User: What surface of the target does this antibody Fv cover? The target is a DUF2283 domain-containing protein from Candidatus Roizmanbacteria, possibly just one domain of it.

Target: MKITYDPQADAMYIYLNKHSVAGTVPVSADLIVDYDKNNLPVGIEMLSVSKIMPKKSLSSIKIKLLSSPKALHK

Starting design: VH: EVQLVQSGAEVKKPGSSVKVSCKASGGTLSFLVFSWVRQAPGQGLEWMGVIDLFSDTTNYAQKFQGRVTITADESTSTAYMELSSLRSEDTAVYYCARGPGVIRPLSSWGQGTLVTVSS VL: NFMLTQPHSVSESPGKTVTISCTRSSGSIGSSPIQWYQQRPGSAPTTVIYEGSHRFSGVPDRFSGSIDSSSNSASLTISGLKTEDEADYYCQSFDFSLQAKVFGGGTKLTVL

Predicted structure:
Amino acid sequence: MKITYDPQADAMYIYLNKHSVAGTVPVSADLIVDYDKNNLPVGIEMLSVSKIMPKKSLSSIKIKLLSSPKALHK
Amino acid sequence: EVQLVQSGAEVKKPGSSVKVSCKASGGTLSFLVFSWVRQAPGQGLEWMGVIDLFSDTTNYAQKFQGRVTITADESTSTAYMELSSLRSEDTAVYYCARGPGVIRPLSSWGQGTLVTVSS
Amino acid sequence: NFMLTQPHSVSESPGKTVTISCTRSSGSIGSSPIQWYQQRPGSAPTTVIYEGSHRFSGVPDRFSGSIDSSSNSASLTISGLKTEDEADYYCQSFDFSLQAKVFGGGTKLTVL
Repeated sequence: MKITYDPQADAMYIYLNKHSVAGTVPVSADLIVDYDKNNLPVGIEMLSVSKIMPKKSLSSIKIKLLSSPKALHK
Repeated sequence: EVQLVQSGAEVKKPGSSVKVSCKASGGTLSFLVFSWVRQAPGQGLEWMGVIDLFSDTTNYAQKFQGRVTITADESTSTAYMELSSLRSEDTAVYYCARGPGVIRPLSSWGQGTLVTVSS
Repeated sequence: NFMLTQPHSVSESPGKTVTISCTRSSGSIGSSPIQWYQQRPGSAPTTVIYEGSHRFSGVPDRFSGSIDSSSNSASLTISGLKTEDEADYYCQSFDFSLQAKVFGGGTKLTVL
């Protein structure tokens, strides 16, 4: 997963995987999701990001993998 | 701020090839997508192709398929476009441009490289 | 597989408003992102509008973009025209089947 911030556009893009984009859907004016041919997300674009997040937050991301219960196998 | 600096103007003979470079410098964020767009004298913008360094793919406009090769060297932050079997109608200014994704806007443009094809 | 058609030229007086159209020949204009680029004489293009209506950093708020699904077109509107707005303007969309960017033919704006 890769995340970029373009300060000229004030836009953040989240690359979820390497699939080709087959379509794009605005969820809202400032949130767009790109989908592959199987309707699975490929990327997420956030616009007007500086209105949502402090500029310091744009240079770092914290990801915590939460513990999950062991799934039952069938 | 990301700046794109292209190699200098070139004069080429028909049937030869040209390779234009585009070096990215400045800024703290890296765009992984380089597109090439050309403009013949008095004409509009024409998209040639793209290299996507995130997915390691290239895609070319059908008109240039078989004549164009787009490559990049990540260690030097430089993209390249090579056009072979040059004809007089390939005389144009060649621009490189970067954006955050293949369908996303071209947010940074190079200054352009004039390629003149004459005998 | 589709084309974007723009008027070849438009002109208007300083202080007035101009609209440059961008009509898609097939498929919905709203199915792909629409960008607008400005190119002043002798210069590289610059981005002014992206994602249909969002202004790029440093672009004055007198520049606006819109989509009209009924005419299958996008529009760039420039109000309060200034002589510095004299430029060529290109719309751009994306063809998902070809995985290719598509440019309109460009519109020369003259401010008289």

Expert: It covers strands bearing the target's K2, D6, Y13, Y15, D34, E45 and L47, along with loops around Q8, K18 and V21. Numbering is sequential along each chain and follows no antibody scheme. All structures and binding outcomes here are computed predictions, not measurements.

User: Does the first step, VH F31->L/L32->P, leave binding affinity intact?

Expert: Predicted affinity actually increases, and this becomes the running best. In CDR-H1, F31 lies against target D6, whereas leucine rests on T4. Proline keeps the contact L32 makes with target K2 and adds Y15, while the backbone of neighbouring VH S30 gains a hydrogen bond to K2. The loop may sit better against the strands, though neither change can be credited alone.

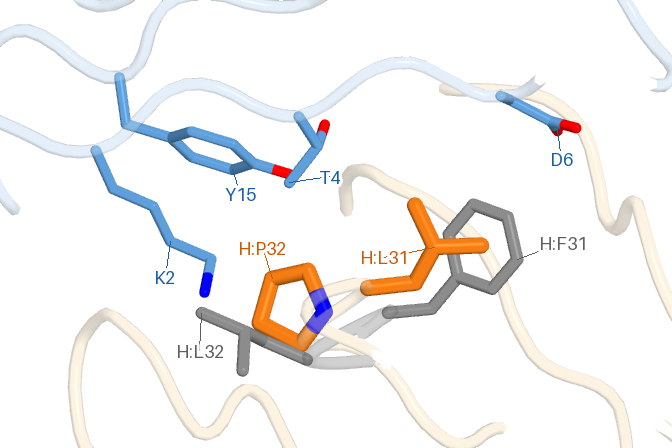
VH F31->L/L32->P beside target K2, T4, D6 and Y15, with old side chains gray, new ones orange and target residues blue. Dashes in these pictures mark polar contacts in a single prediction; the text goes by what most predictions agree on, which may be fewer bonds.

User: Rate VL F96->R on that new background: helps, hurts, or neutral?

Expert: It hurts predicted binding badly. The CDR-L3 phenylalanine lies across target V21, A22 and G23, and with arginine the complex has no reliable modelled arrangement. That uncharged patch probably suits a flat ring better than a flexible, charged side chain. F96 stays.

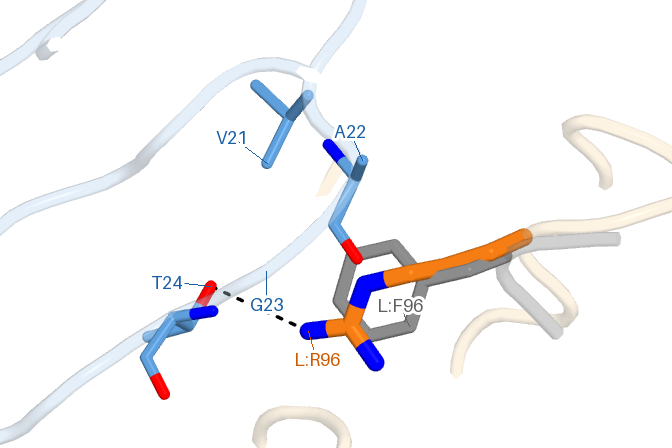
VL F96->R with target V21, A22, G23 and T24.

User: What is the expected affinity change for VH S55->L/S107->N?

Expert: A predicted decrease, so both serines stay. Position 55 in CDR-H2 still touches target K18, and asparagine in CDR-H3 keeps the hydrogen bond to target D6 while adding packing there. Elsewhere, VH S30 loses its bond to target K2 and VL E51 leaves target I32. The larger side chains may shift the fit.

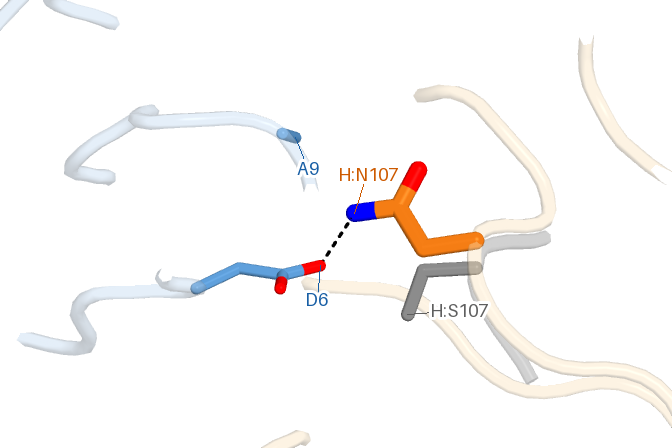
VH S107->N near target D6 and A9.

User: Sort VL H54->R/F96->Y into one of three bins: stronger binder, weaker binder, or no change.

Expert: Weaker binder, by prediction, and the pair is dropped. H54 in CDR-L2 touches target L47 and hydrogen-bonds to D30. Arginine keeps L47, forms a salt bridge with D30, and bonds to S48 and the A29 backbone. Tyrosine covers the same patch as F96. However, VL E51 loses its packing against target I32, E45 and L47, which may outweigh the new polar contacts.

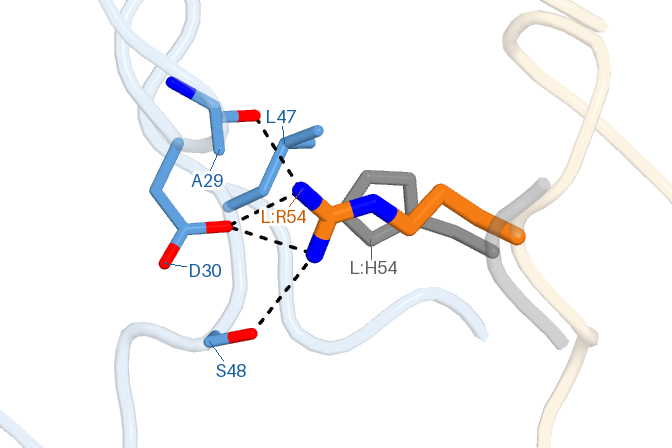
VL H54->R among target A29, D30, L47 and S48.

User: Would you expect VH P100->K to help this binder engage the target?

Expert: No, it is predicted to hinder engagement severely, so proline remains. P100 in CDR-H3 rests on target Y13 and bonds through its backbone to Y15. Lysine keeps both, reaches target A11 and M12, and forms a salt bridge with E45. These contacts don't explain the loss, though burying a long, charged side chain may cost more than the bridge repays.

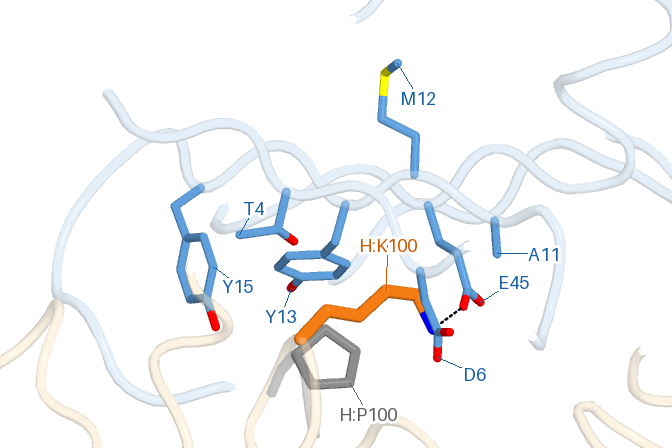
VH P100->K with target A11, M12, Y13, Y15 and E45.

User: Is affinity preserved with VH F54->I/R104->P?

Expert: No, predicted affinity drops sharply, and the running best stands. F54 in CDR-H2 contacts target K2, Y15 and K18, while R104 in CDR-H3 lies against target Y13 and pairs with D34 and E45. The variant cannot be placed on the target with confidence. It removes an aromatic ring and a complementary charge together, so either or both could be responsible.

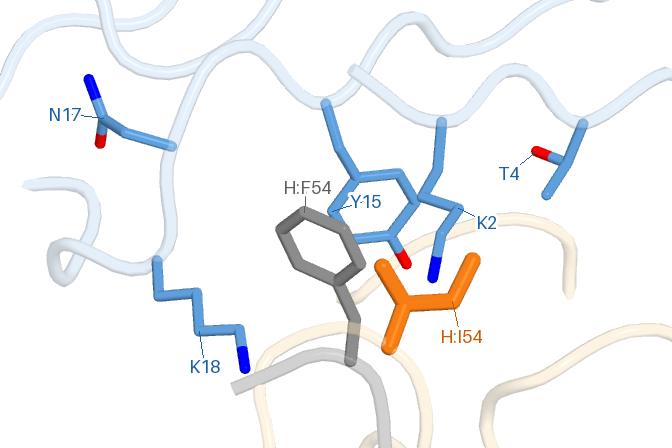
VH F54->I beside target K2, Y15, N17 and K18.

User: Does VL Y50->A help, hurt, or make no difference?

Expert: It helps predicted binding greatly and joins the two CDR-H1 changes in the running best. This framework tyrosine touches target A9 and L47 and bonds to the A9 backbone, whereas alanine makes no consistent contact.

The gains appear at other positions. VL H54 trades its bond to target D30 for one to the A9 backbone, VL S57 bonds to the backbone of target P7, and VH S108 bonds to target Q8. Removing the ring plausibly lets this target loop settle against the binder, so even a residue with good contacts can be in the way.

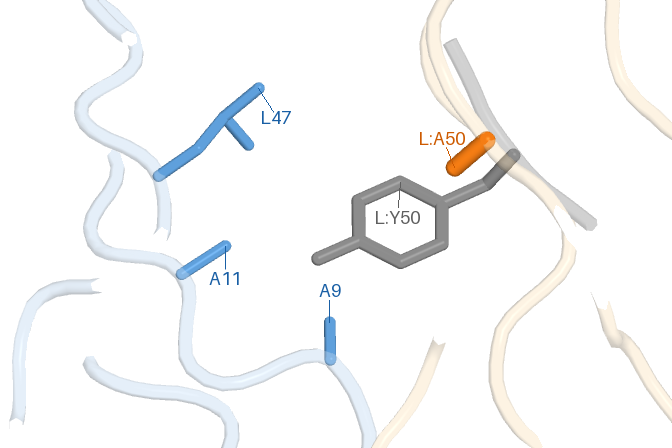
VL Y50->A near target A9, A11 and L47.

User: From there, how is affinity expected to move with VH P100->A/P105->R?

Expert: Hardly at all in the prediction, so the pair is not carried forward. Alanine still touches target Y13, and the backbone bond to Y15 passes to VH G101. P105 only grazes target E45, while arginine forms salt bridges with D6 and E45 and touches A9. VH R104 loses its own bridge to E45, so the new charge may partly just replace an existing interaction.

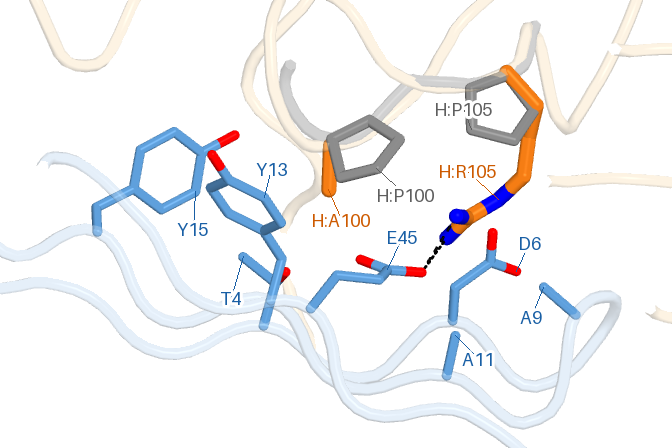
VH P100->A/P105->R with target D6, A9, Y13, Y15 and E45.

User: Where does VL F56->D/S57->Q belong: stronger, weaker, or unchanged?

Expert: Much weaker, as modelled, and both original CDR-L2 residues stay. F56 covers target Q8 and A9, whereas aspartate hydrogen-bonds to Q8 but gives up A9. Glutamine retains the backbone pairing with Q8 but loses serine's bond to the target P7 backbone. VH S108 also loses its bond to Q8. This loop seems to prefer a nonpolar face beside a small polar residue.

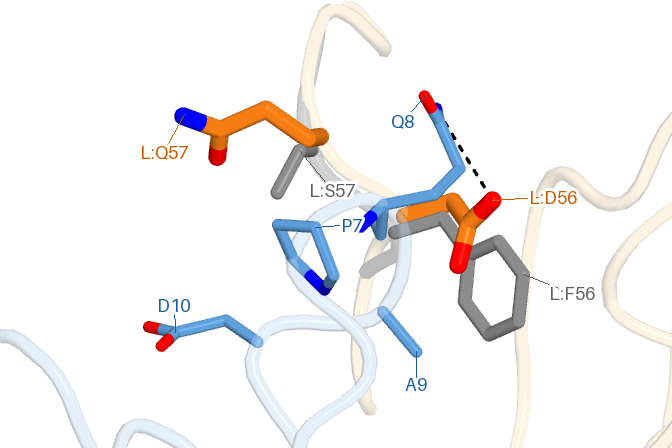
VL F56->D/S57->Q against target P7, Q8, A9 and D10.

User: Should VH F54->W help engagement?

Expert: No, predicted engagement seems unaffected, and phenylalanine is kept. Both rings contact target K2, Y15, N17 and K18. Tryptophan adds a hydrogen bond to the N17 backbone, while VH I103 loses touch with target D34. The site apparently accepts a larger aromatic without rewarding it.

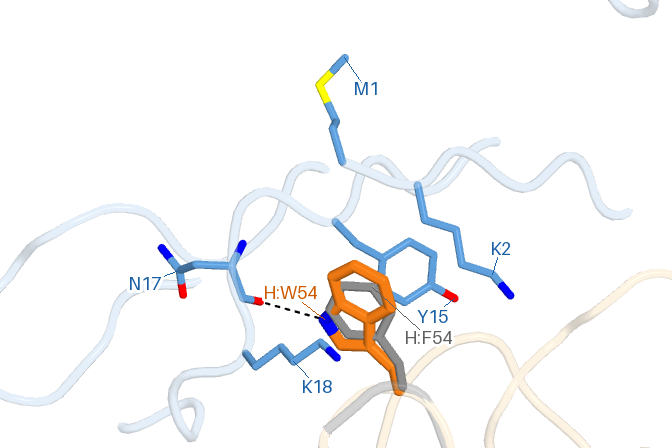
VH F54->W among target K2, Y15, N17 and K18.

User: Does VL F56->L leave affinity intact?

Expert: No, computed affinity drops, so F56 remains. Phenylalanine touches both Q8 and A9 of the target, but leucine here reaches only A9. Being hydrophobic is apparently not enough, and the broad ring may fit this loop better than a branched chain.

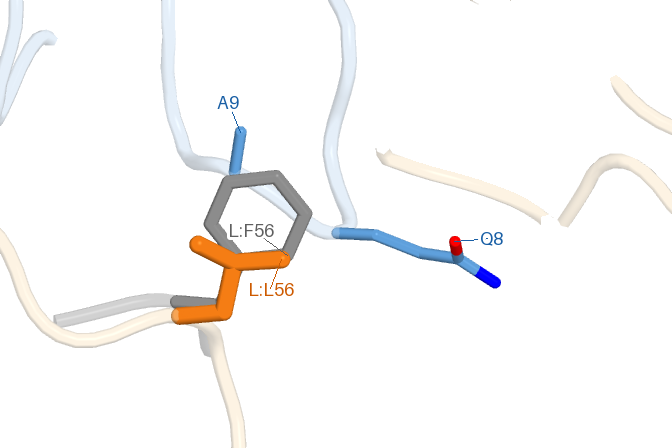
VL F56->L beside target Q8 and A9.

User: How would you rate VH R104->K: helpful, harmful, or neutral?

Expert: Neutral in the prediction, and the running best keeps arginine. Lysine reproduces the packing against target Y13 and E45 and the salt bridges to D34 and E45, although VL E51 slips off target I32. This suggests the acidic patch is served by either long, positively charged side chain.

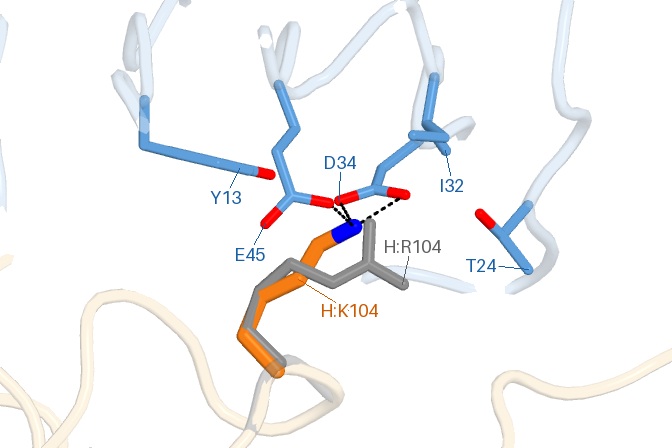
VH R104->K with target Y13, I32, D34 and E45.

User: What affinity change is expected from VH S30->T?

Expert: None to speak of is predicted, so serine stays. Both residues bond to target K2 through their backbone, which probably explains why an extra methyl group on the side chain matters so little.

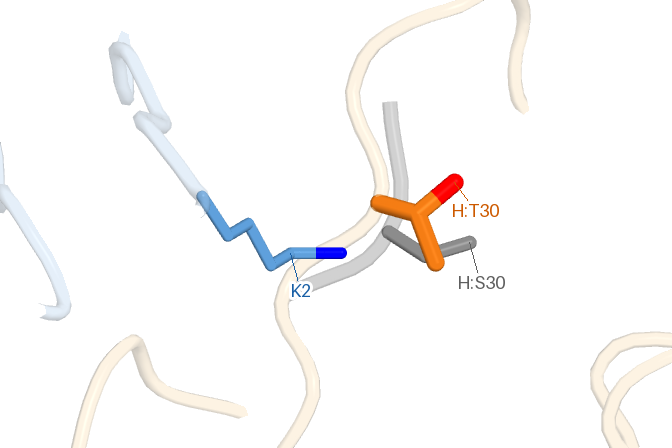
VH S30->T next to target K2.

User: Is VH S55->R/VL F56->L a stronger binder, a weaker one, or no different?

Expert: A weaker one, by prediction, and it is set aside. Arginine keeps serine's contact with target K18 and adds a bond to the H19 backbone. Leucine this time touches both target Q8 and A9, as phenylalanine does, so the contacts don't account for the decline. Since VL F56->L is unfavorable alone, it is the likely cause, and the arginine does not rescue it.

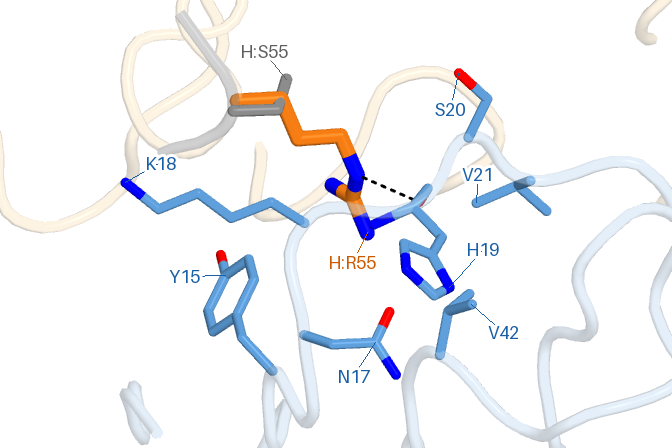
VH S55->R near target N17, K18, H19 and S20.

User: Would you expect VH L31->V to improve engagement?

Expert: No, the prediction is that it hinders engagement, so leucine stays. In the running best, L31 rests on target T4 and D6, while valine holds neither steadily, probably because it is too short. VH P32 gains contact with target K2, and the backbone bond to target Y15 moves from VH P100 to G101, apparently without making up the loss.

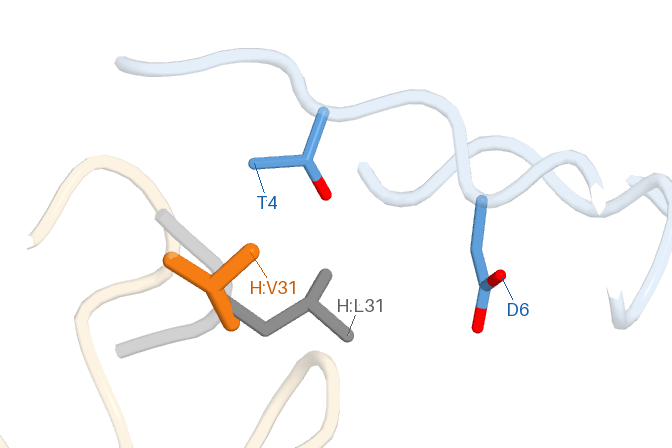
VH L31->V beside target T4 and D6.

User: Does affinity hold with VH F54->A/VL E51->H?

Expert: No, predicted affinity falls steeply, and neither change is kept. Alanine retains only target Y15, giving up K2, N17 and K18. Histidine in CDR-L2 still touches target I32 and L47, losing contact with E45 but also removing a negative charge close to it. VH D56 gains a salt bridge to target K18, while VH S108 loses its bond to target Q8. The missing ring is a plausible cause, but this step does not separate the two changes.

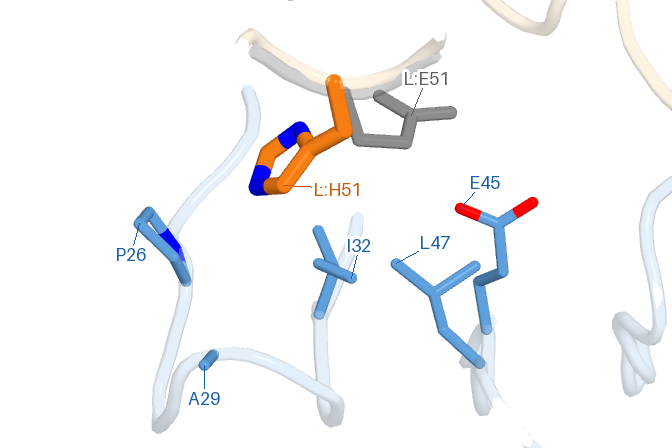
VL E51->H with target I32, E45 and L47.

User: Which design is best overall?

Expert: The one carrying VH F31->L/L32->P and VL Y50->A. Its predicted binding is far better than the start's, and its interface is modelled with confidence.

Final design: VH: EVQLVQSGAEVKKPGSSVKVSCKASGGTLSLPVFSWVRQAPGQGLEWMGVIDLFSDTTNYAQKFQGRVTITADESTSTAYMELSSLRSEDTAVYYCARGPGVIRPLSSWGQGTLVTVSS VL: NFMLTQPHSVSESPGKTVTISCTRSSGSIGSSPIQWYQQRPGSAPTTVIAEGSHRFSGVPDRFSGSIDSSSNSASLTISGLKTEDEADYYCQSFDFSLQAKVFGGGTKLTVL

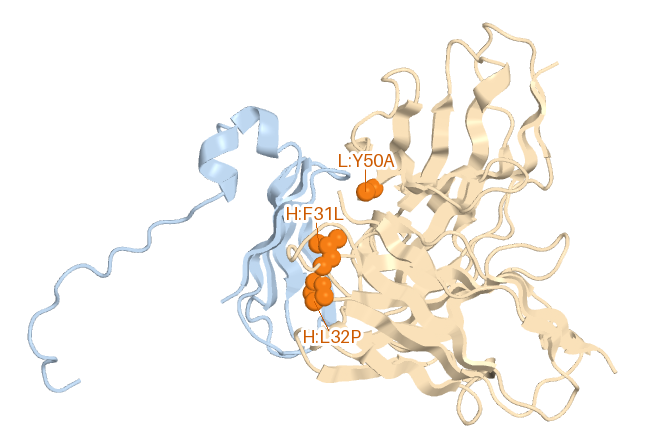
The whole final complex, with the target pale blue, the binder pale orange and side chains that differ from the start as orange spheres.

User: What does this target want from a binder?

Expert: The predictions favor aromatic rings at three places: VH 54 against target K2, Y15, N17 and K18, VL 56 against Q8 and A9, and VL 96 across V21 to T24. They favor arginine or lysine at VH 104, facing target D34 and E45, and leucine with proline at VH 31 and 32, covering target T4, D6 and Y15. Around the target's P7 to A9 loop, they favor a small residue at VL 50, with VL H54, VL S57 and VH S108 supplying hydrogen bonds.

They disfavor arginine at VL 96, lysine at VH 100, valine at VH 31 and loss of the ring at VL 56. Extra salt bridges and hydrogen bonds do not reliably improve predicted binding here, and room for the existing loops to fit appears to matter more.